# Reading an antibody interface on a VRR-NUC domain protein

The target is a VRR-NUC domain-containing protein from an unclassified Spirochaetota bacterium, and the binder is an antibody Fv with a heavy chain (HC) and a light chain (LC).

Target sequence: MTPEGKVKKRVKDLLSEYGADMYSHWPVINGMGAPSLDMIGCFKGRFIAVETKAGTKTFTERQKITAERIMSAGGKVILVNDVSGFDDLKEWLESVNSQGNEKHSPPSKESK

Starting design: VH: QVQLLESGAVLARPGTSVKISCKASGFTLSSYSMHWVKQRPGQGLEWIGGNIRMFDKIMYDPKFQGRVTITADTSTSTVFMELSSLRSEDTAVYYCARERHSSLYYWGQGTLVTVSS VL: DIQMTQSPSSLSASVGDRVTITCKASQDIYGELSWYQQKPEKAPKSLIYYASSLADGVPSRFSGSGSGTDYTLTISSLQPEDFATYYCLQNLAYPLTFGGGTKVEIK

In silico complex, binder last:
Amino acid sequence: MTPEGKVKKRVKDLLSEYGADMYSHWPVINGMGAPSLDMIGCFKGRFIAVETKAGTKTFTERQKITAERIMSAGGKVILVNDVSGFDDLKEWLESVNSQGNEKHSPPSKESK
Amino acid sequence: QVQLLESGAVLARPGTSVKISCKASGFTLSSYSMHWVKQRPGQGLEWIGGNIRMFDKIMYDPKFQGRVTITADTSTSTVFMELSSLRSEDTAVYYCARERHSSLYYWGQGTLVTVSS
Amino acid sequence: DIQMTQSPSSLSASVGDRVTITCKASQDIYGELSWYQQKPEKAPKSLIYYASSLADGVPSRFSGSGSGTDYTLTISSLQPEDFATYYCLQNLAYPLTFGGGTKVEIK
Repeated sequence: MTPEGKVKKRVKDLLSEYGADMYSHWPVINGMGAPSLDMIGCFKGRFIAVETKAGTKTFTERQKITAERIMSAGGKVILVNDVSGFDDLKEWLESVNSQGNEKHSPPSKESK
Repeated sequence: QVQLLESGAVLARPGTSVKISCKASGFTLSSYSMHWVKQRPGQGLEWIGGNIRMFDKIMYDPKFQGRVTITADTSTSTVFMELSSLRSEDTAVYYCARERHSSLYYWGQGTLVTVSS
Repeated sequence: DIQMTQSPSSLSASVGDRVTITCKASQDIYGELSWYQQKPEKAPKSLIYYASSLADGVPSRFSGSGSGTDYTLTISSLQPEDFATYYCLQNLAYPLTFGGGTKVEIK
């Protein structure tokens, strides 16, 4: 397993703990699809994207542009590598999960 | 334990520059976003800018761009903020902070910069 | 830029009172909001992150709630040590922006 593959497995294992509440997709970049990070998904109505890197690596220049576009659209973006980011992801998931008890119906009345 | 220790108070004249420091301990500096916040006497908090980890980029509030320079020295685990062409409205306390949970979670004690005419 | 409108700008309350402070964002910020307490001549202290999660060491009388554009900090039973100014901060978009602050005075 590659060093980045170990980080990916750690993230996949964490996301799997949330069952059907966490829709995740790990795009395969073989074609003409839109730019993406390693994982895109939806957790309790919030778009999330996760990039995984080995060591201390961060976004490539292309990934920075993608991340900024996702954030501007209201998505959550988290970078996970070997030294940081995993706890941010874990704590964000825990926080959003605990908030879910307050949202028993899909919000349909977002006025703006 | 995460600690942020800022440099001492500065008394400066208008038109000069000041460089203040924030020494980090208990974490690897390059692995976390570090921010600077301004507070004028009796006023609220204003974000100046930060070294954003996931973008590997220093970002500034446009209000401060051009006069503020944020730098870091990973070998000494220290971040710096330099403010040039000082004016009286630059009299303020300047805080450094480390991000966690998309919040400014750990704070330095603040550095008072006084610009006297 | 996302504007954060915090209200009230100040309030006075008695020990034991329930106090609420609000922040309204100029657009949906999806719970990317934090609350801070600042006592005179001290650095701000983190209270709440992700709109509702308590920071380490914060007493359970503090709570945060809200979604979309409207967020609330509540102190369920005000204590003398809660005399401070409170700020919200959004971290959805750069630049990061604070609310104007709420000064809480104990009668």

Numbering runs sequentially along each chain, with no antibody scheme, and residues without an HC or LC label belong to the target. Nothing here is measured in a lab: every structure and outcome is computed.

The site spans helices and strands. At the start, HC CDR-H2 covers F59, K64, A67, E68 and M71 and reaches L79 and S84, while CDR-H3 meets K76 and E91. LC CDR-L1 faces R46, G74 and K76, and CDR-L2 lies against K76, W92, S95 and Q99. Each mutant is built on and compared with the incumbent, the best design so far.

## HC F55->Y/HC D56->Y/HC R100->Y/LC Y94->F

What should we predict for target engagement after these mutations?

Result: Probably far weaker engagement.

The mutant cannot be placed reliably on the target. HC F55 lay against F59, K64, A67, E68 and M71, and HC R100 formed a salt bridge with E91 that tyrosine cannot make. HC D56 and LC Y94 were only marginally involved. The mutations arrive together, so none can be singled out.

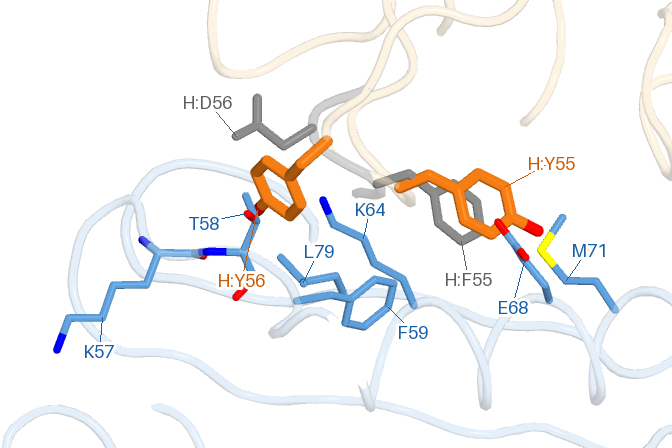
HC F55->Y/HC D56->Y laid onto the earlier design's pose near target F59, K64, E68 and M71, with old side chains gray, new ones orange and target residues blue. Each close-up shows one of several predicted models, with close polar atoms joined by dashes; some don't hold up in repeat predictions, and the text doesn't count them.

## HC F55->Y

Is this mutation alone likely to strengthen binding?

Result: No, it probably weakens it.

The tyrosine keeps the backbone hydrogen bond to K64 and still touches K64 and E68, but loses F59, A67 and M71. LC Y50 also loses its hydrogen bond to K76. The added hydroxyl may fit poorly in this largely nonpolar patch.

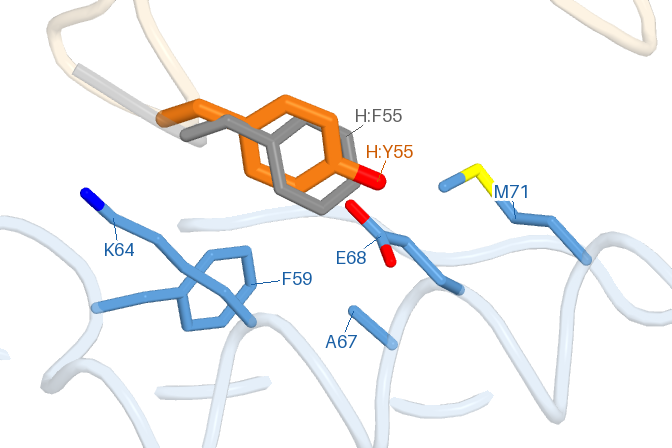
HC F55->Y beside target F59, K64, A67, E68 and M71.

## HC M54->L/HC H101->K/LC Y30->G/LC G31->Y

Would this mutant bind any differently from the incumbent?

Result: Yes, much more weakly, by prediction.

No dependable complex emerges. HC M54 rested on F59 and M71, HC H101 hydrogen-bonded to E91, and LC Y30 covered R46 and G74. Glycine strips away that ring, and the new tyrosine goes to LC position 31, which had no steady contact. Any of these changes could contribute.

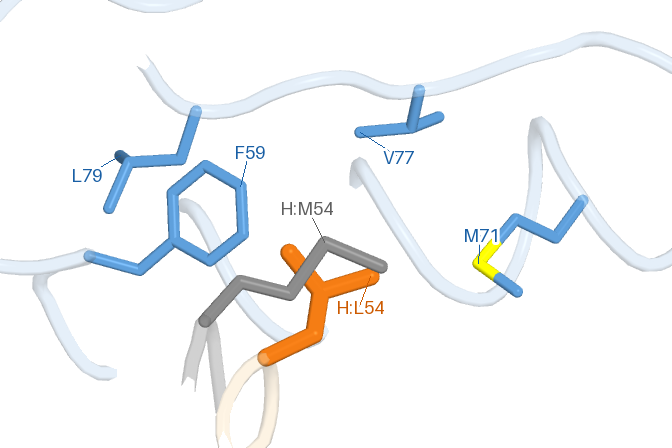
HC M54->L beside target F59, M71, V77 and L79.

## HC R53->K/HC M54->I/LC Y30->G

Would these mutations disrupt binding to the target?

Result: Yes, predicted binding is severely disrupted.

HC R53 hydrogen-bonded to S84 and the L79 backbone, and lysine keeps its charge but offers fewer donors. Isoleucine reshapes the side chain facing F59 and M71, while LC position 30 again loses its ring. With the binding mode unresolved, the causes cannot be separated.

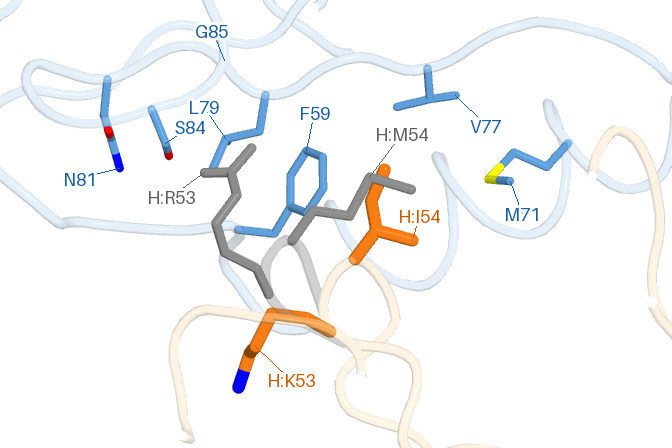
HC M54->I/HC R53->K near target F59, M71, V77, L79 and S84.

## HC D56->E

If we introduce this mutation, should we expect the binder to improve?

Result: Yes, improvement is expected, and this mutant becomes the incumbent.

The aspartate only grazed T58 and K64. Glutamate, one carbon longer, hydrogen-bonds to T58 and forms a salt bridge with K64, so the extra reach plausibly explains the gain in this setting. Nearby, HC R53 settles against L79, while HC F55 loses touch with F59.

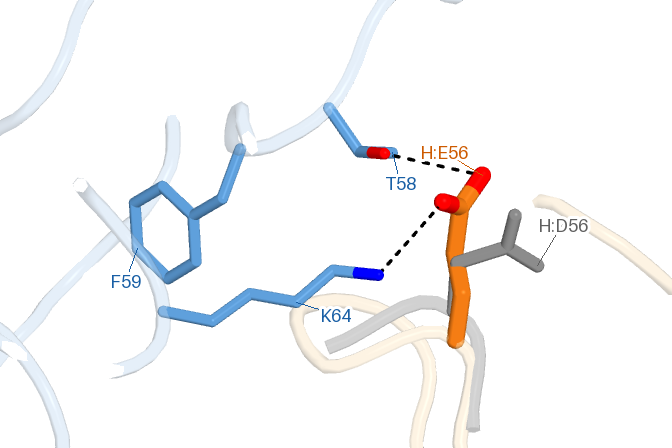
HC D56->E beside target T58, F59 and K64.

## HC E56->F/LC S52->T/LC L92->T

What consequence for engagement should we predict here?

Result: Probably much weaker engagement.

The model finds no trustworthy arrangement. Phenylalanine can make neither the salt bridge to K64 nor the hydrogen bond to T58, which makes it a natural suspect. However, LC S52, which bonded to Q99, and LC L92, at the fringe of R46 and M71, change too.

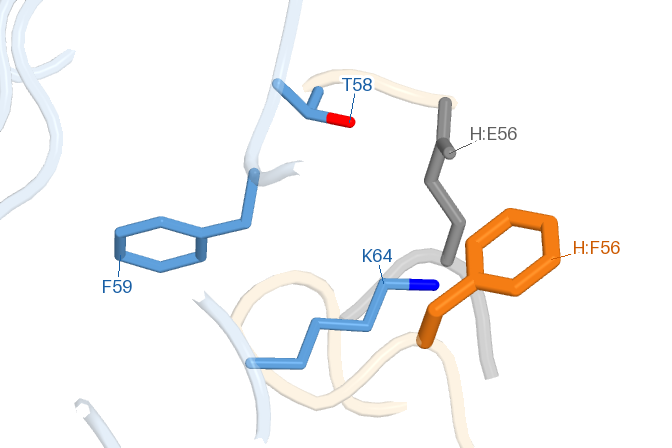
HC E56->F beside target T58, F59 and K64.

## HC R53->Q/HC F55->L/LC E32->D/LC Y50->I

Is this combination likely to strengthen binding?

Result: No, it probably weakens it greatly.

The mutant's position on the target is uncertain. LC E32 bridged R46 and K76, and aspartate has less reach. LC Y50 hydrogen-bonded to K76 and lay against W92 and S95, whereas isoleucine has neither hydroxyl nor ring. The HC mutations alter the contacts with L79, S84 and the helix around A67, so blame stays unassigned.

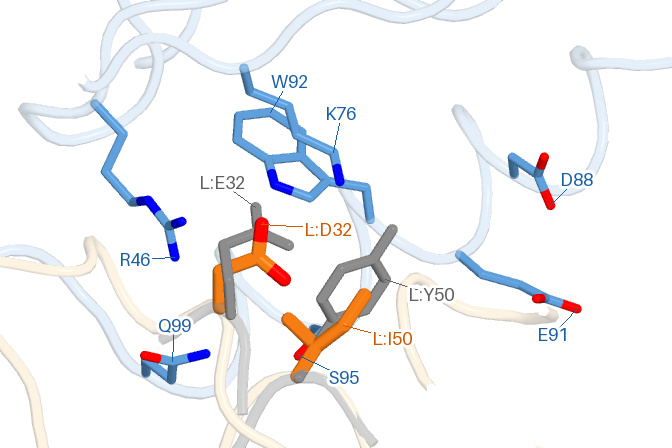
LC Y50->I/LC E32->D near target R46, K76, W92 and S95.

## HC S31->N/HC R53->K/LC Y50->R/LC S52->T

Would these mutations leave the binder holding the target any differently?

Result: Yes, far more weakly in the prediction.

Again no credible complex forms. Arginine at LC position 50 would bring a positive charge close to K76, which may be unfavorable. The bonds from HC S31 and HC R53 to S84, and from LC S52 to Q99, are also in play, so this remains a guess.

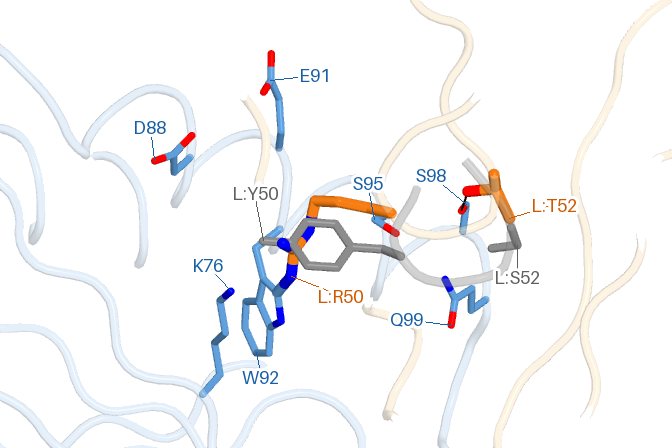
LC Y50->R/LC S52->T near target K76, W92, S95 and Q99.

## LC Y30->W

Would this mutation disrupt binding?

Result: No, predicted binding looks essentially undisturbed, and the incumbent stays.

Like tyrosine, tryptophan covers R46 and G74 and keeps the backbone hydrogen bond to R46. Either ring seems to serve. Elsewhere, E91 exchanges its salt bridge with HC R100 for a hydrogen bond with LC Y49.

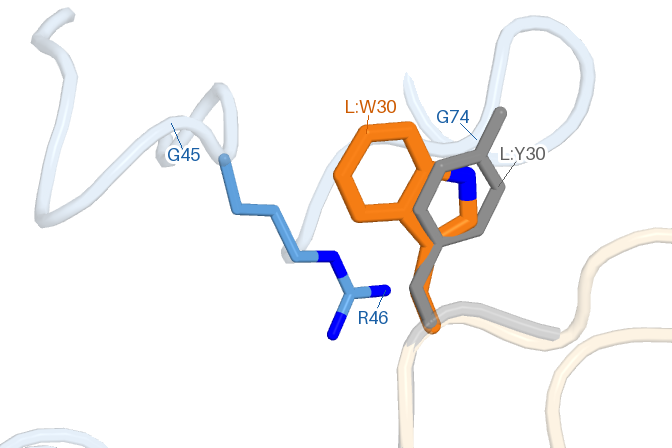
LC Y30->W beside target G45, R46 and G74.

## HC Y32->H/LC Y30->G/LC S52->N/LC A93->G

With these mutations introduced, should we expect improvement?

Result: No, expect a steep decline.

The mutant has no convincing placement. HC Y32 leaned on S84, LC S52 bonded to Q99, and LC A93 had no steady contact. Every mutant so far with glycine at LC position 30 has fared badly, but always alongside other mutations.

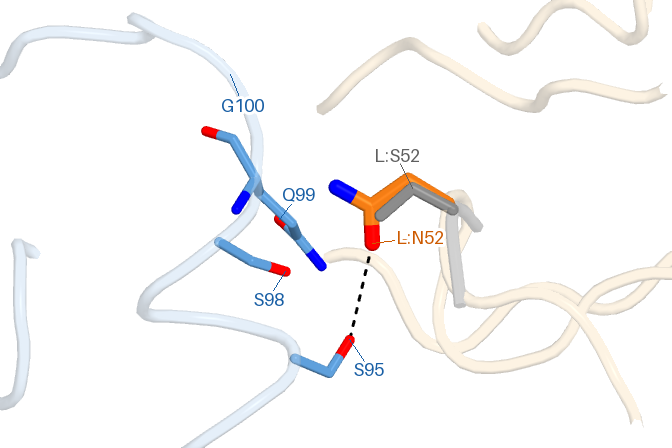
LC S52->N beside target S95, S98 and Q99.

## LC Y30->W/LC S52->N/LC S53->R

How would you predict engagement to respond?

Result: Probably stronger engagement, and all three mutations pass into the new incumbent.

LC R53 replaces serine's hydrogen bond to S95 with a salt bridge to E91, and lies along E94 and S95. LC N52 bonds to the S95 backbone, where serine had bonded to Q99. LC W30 stays on R46. Since tryptophan alone was neutral, the CDR-L2 pair is the likelier source of the gain, with arginine suiting this acidic helix.

Across the interface, HC R53 loses its hydrogen bonds to L79 and S84, HC M54 leaves M71, and HC E56 comes near the like-charged E61.

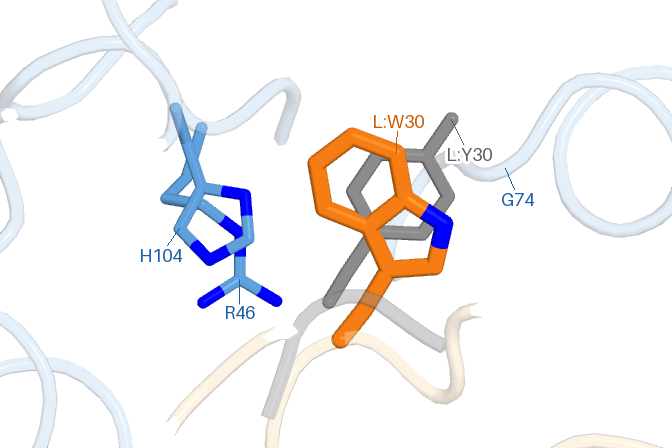
LC Y30->W beside target R46, G74 and H104.

## HC R53->Q/HC M54->I/HC F55->L/HC E56->D

Is this set of CDR-H2 mutations likely to strengthen binding?

Result: Yes, likely, and the whole set is carried forward.

HC I54 keeps F59 and adds V77, while HC L55 retains A67, E68 and M71. Branched aliphatic side chains appear to suit this patch. HC D56 loses the bond to T58 but keeps the K64 salt bridge, and HC Q53 only brushes T58 and L79. HC K57 gains a salt bridge to E68, and LC W30 picks up G45 while losing its backbone bond to R46.

No single mutation earns the credit. HC Q53, HC I54 and HC L55 all appeared in poor mutants earlier, so their company evidently matters.

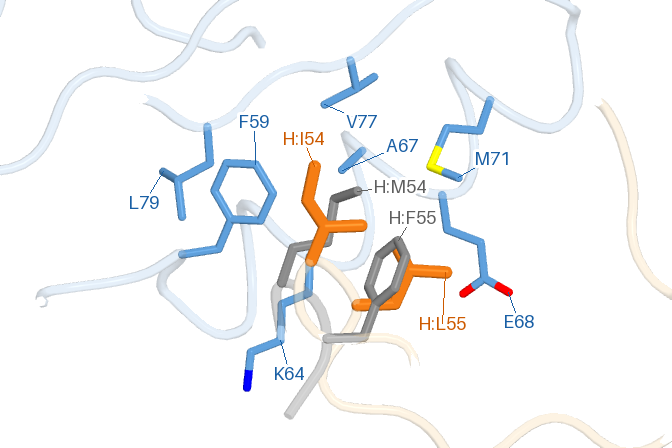
HC F55->L/HC M54->I near target F59, A67, E68, M71 and V77.

## HC I54->L/LC W30->G/LC R53->N

Would this mutant bind any differently from the new incumbent?

Result: Yes, it is predicted to bind much more weakly.

Its binding mode cannot be pinned down. Glycine removes the ring over G45 and R46, asparagine cannot form a salt bridge with E91, and leucine shifts the branch point facing F59 and V77. Their separate costs are unknown.

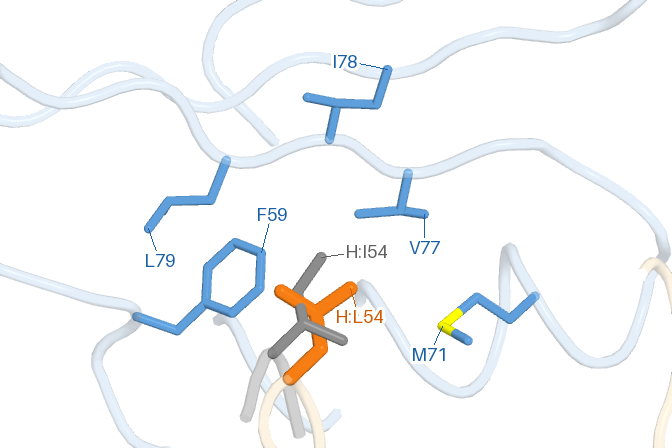
HC I54->L beside target F59, M71, V77 and L79.

## HC S102->T

Would this CDR-H3 mutation disrupt binding?

Result: No, modelled binding looks about the same, and the incumbent is kept.

Serine hydrogen-bonds to K76, whereas threonine scarcely reaches it. That bond seems dispensable, perhaps because LC E32 and LC Y50 also hold K76.

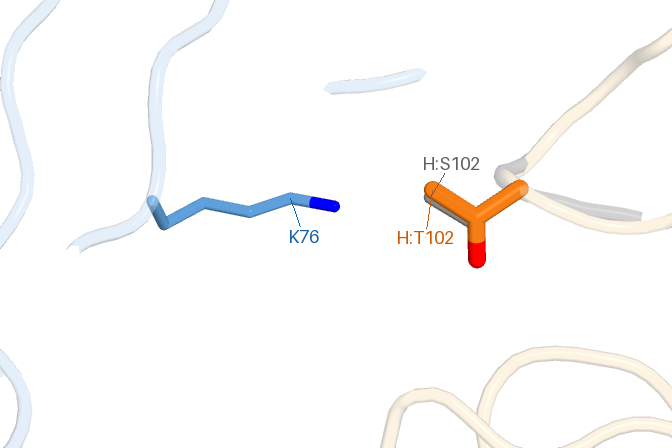
HC S102->T beside target K76.

## HC I54->M/HC S102->D/LC N52->V/LC L92->P

If we make these mutations, should the binder improve?

Result: No, a large decline is expected.

Some contacts look attractive: HC M54 adds M71 and L79, HC D102 forms a salt bridge with K76, and LC R53 gains one with E94. But LC V52 cannot keep asparagine's hydrogen bonds to S95 and S98, LC Y50 loses its bond to K76, and LC E32 sits less snugly against R46. LC P92 remains peripheral, though proline could constrain its loop. The losses may outweigh the gains, but the contacts do not fully explain so large a drop.

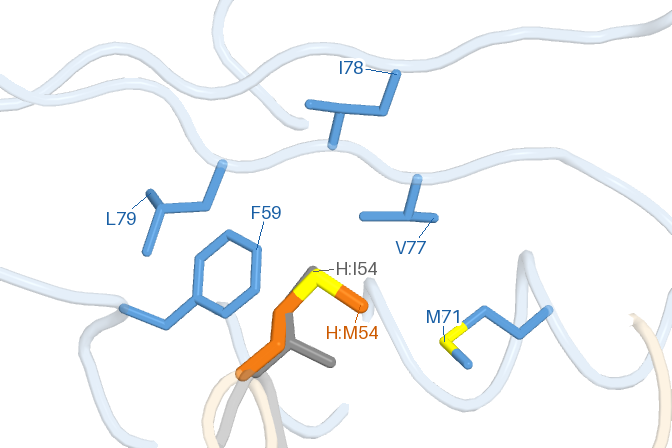
HC I54->M beside target F59, M71, V77 and L79.

## LC W30->G

What do you predict for engagement with this mutation alone?

Result: Probably weaker engagement.

Tryptophan covered G45 and R46, while glycine makes only glancing contact with R46 and Q99. LC E32 also loses its salt bridge to R46, suggesting that the ring helps hold that arginine in place. The decline is milder than in the combinations containing this glycine, so their other mutations probably contributed.

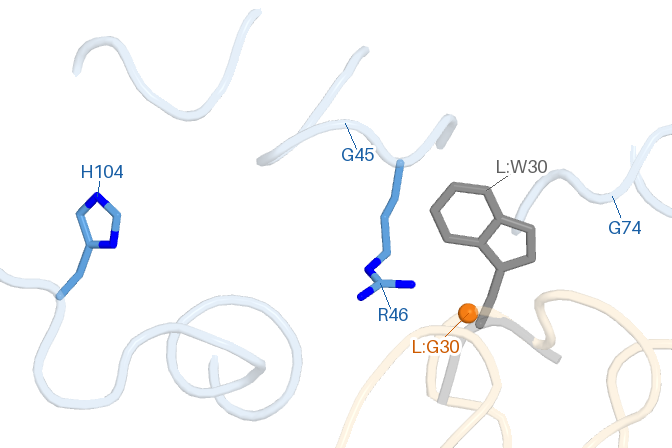
LC W30->G beside target G45, R46 and G74.

## HC L55->F/LC W30->G/LC R53->N/LC A93->G

Are these mutations likely to strengthen binding?

Result: No, they probably weaken it sharply.

No reliable complex is obtained. Phenylalanine at HC position 55 served in earlier incumbents, and LC A93 had no steady contact. Suspicion therefore falls on losing both the ring over R46 and the LC R53 salt bridge to E91, though this pair is never tested alone.

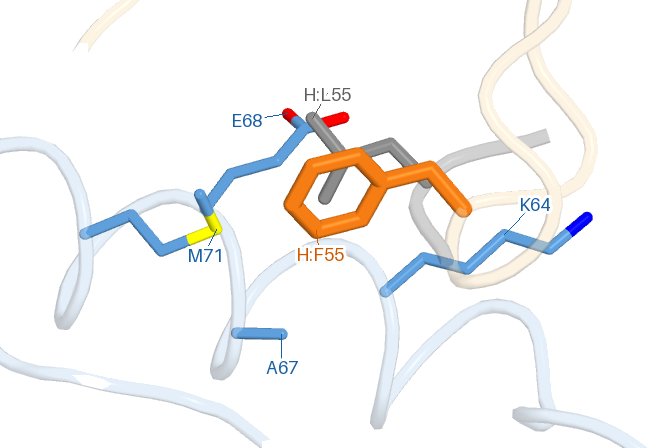
HC L55->F beside target K64, A67, E68 and M71.

## What this target wants from a binder

The best design is the incumbent established by HC R53->Q/HC M54->I/HC F55->L/HC E56->D, which also carries LC Y30->W/LC S52->N/LC S53->R. Its predicted binding is far better than the start's, and its interface is modelled with confidence.

Final design: VH: QVQLLESGAVLARPGTSVKISCKASGFTLSSYSMHWVKQRPGQGLEWIGGNIQILDKIMYDPKFQGRVTITADTSTSTVFMELSSLRSEDTAVYYCARERHSSLYYWGQGTLVTVSS VL: DIQMTQSPSSLSASVGDRVTITCKASQDIWGELSWYQQKPEKAPKSLIYYANRLADGVPSRFSGSGSGTDYTLTISSLQPEDFATYYCLQNLAYPLTFGGGTKVEIK

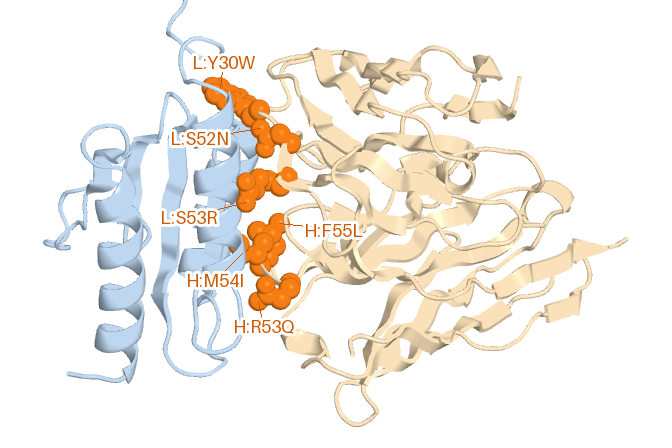
The whole final complex, with the target pale blue, the binder pale orange and side chains that differ from the start as orange spheres.

The predictions favor nonpolar side chains at HC positions 54 and 55, with isoleucine on F59 and V77 and leucine on A67, E68 and M71. Beside them, an acid at HC position 56 pairs with K64, its best length apparently depending on its neighbors, and HC K57 pairs with E68.

On the basic patch, they favor an aromatic ring at LC position 30 over R46, with LC E32 bridging R46 and K76. LC Y50 bonds to K76 and D88 and rests against W92. The acidic helix is met by basic and hydrogen-bonding side chains: HC R100 at D87, HC H101 at D87 and D88, LC Y49 and LC R53 at E91, and LC N52 at S95 and S98. Many of these assignments rest on modelled contacts and grouped mutations.

The predictions argue most directly against glycine at LC position 30 and tyrosine at HC position 55. On less isolated evidence, they also discourage replacing LC Y50, removing the charge at HC position 56 or LC position 53, and giving up the hydrogen bonds of LC N52.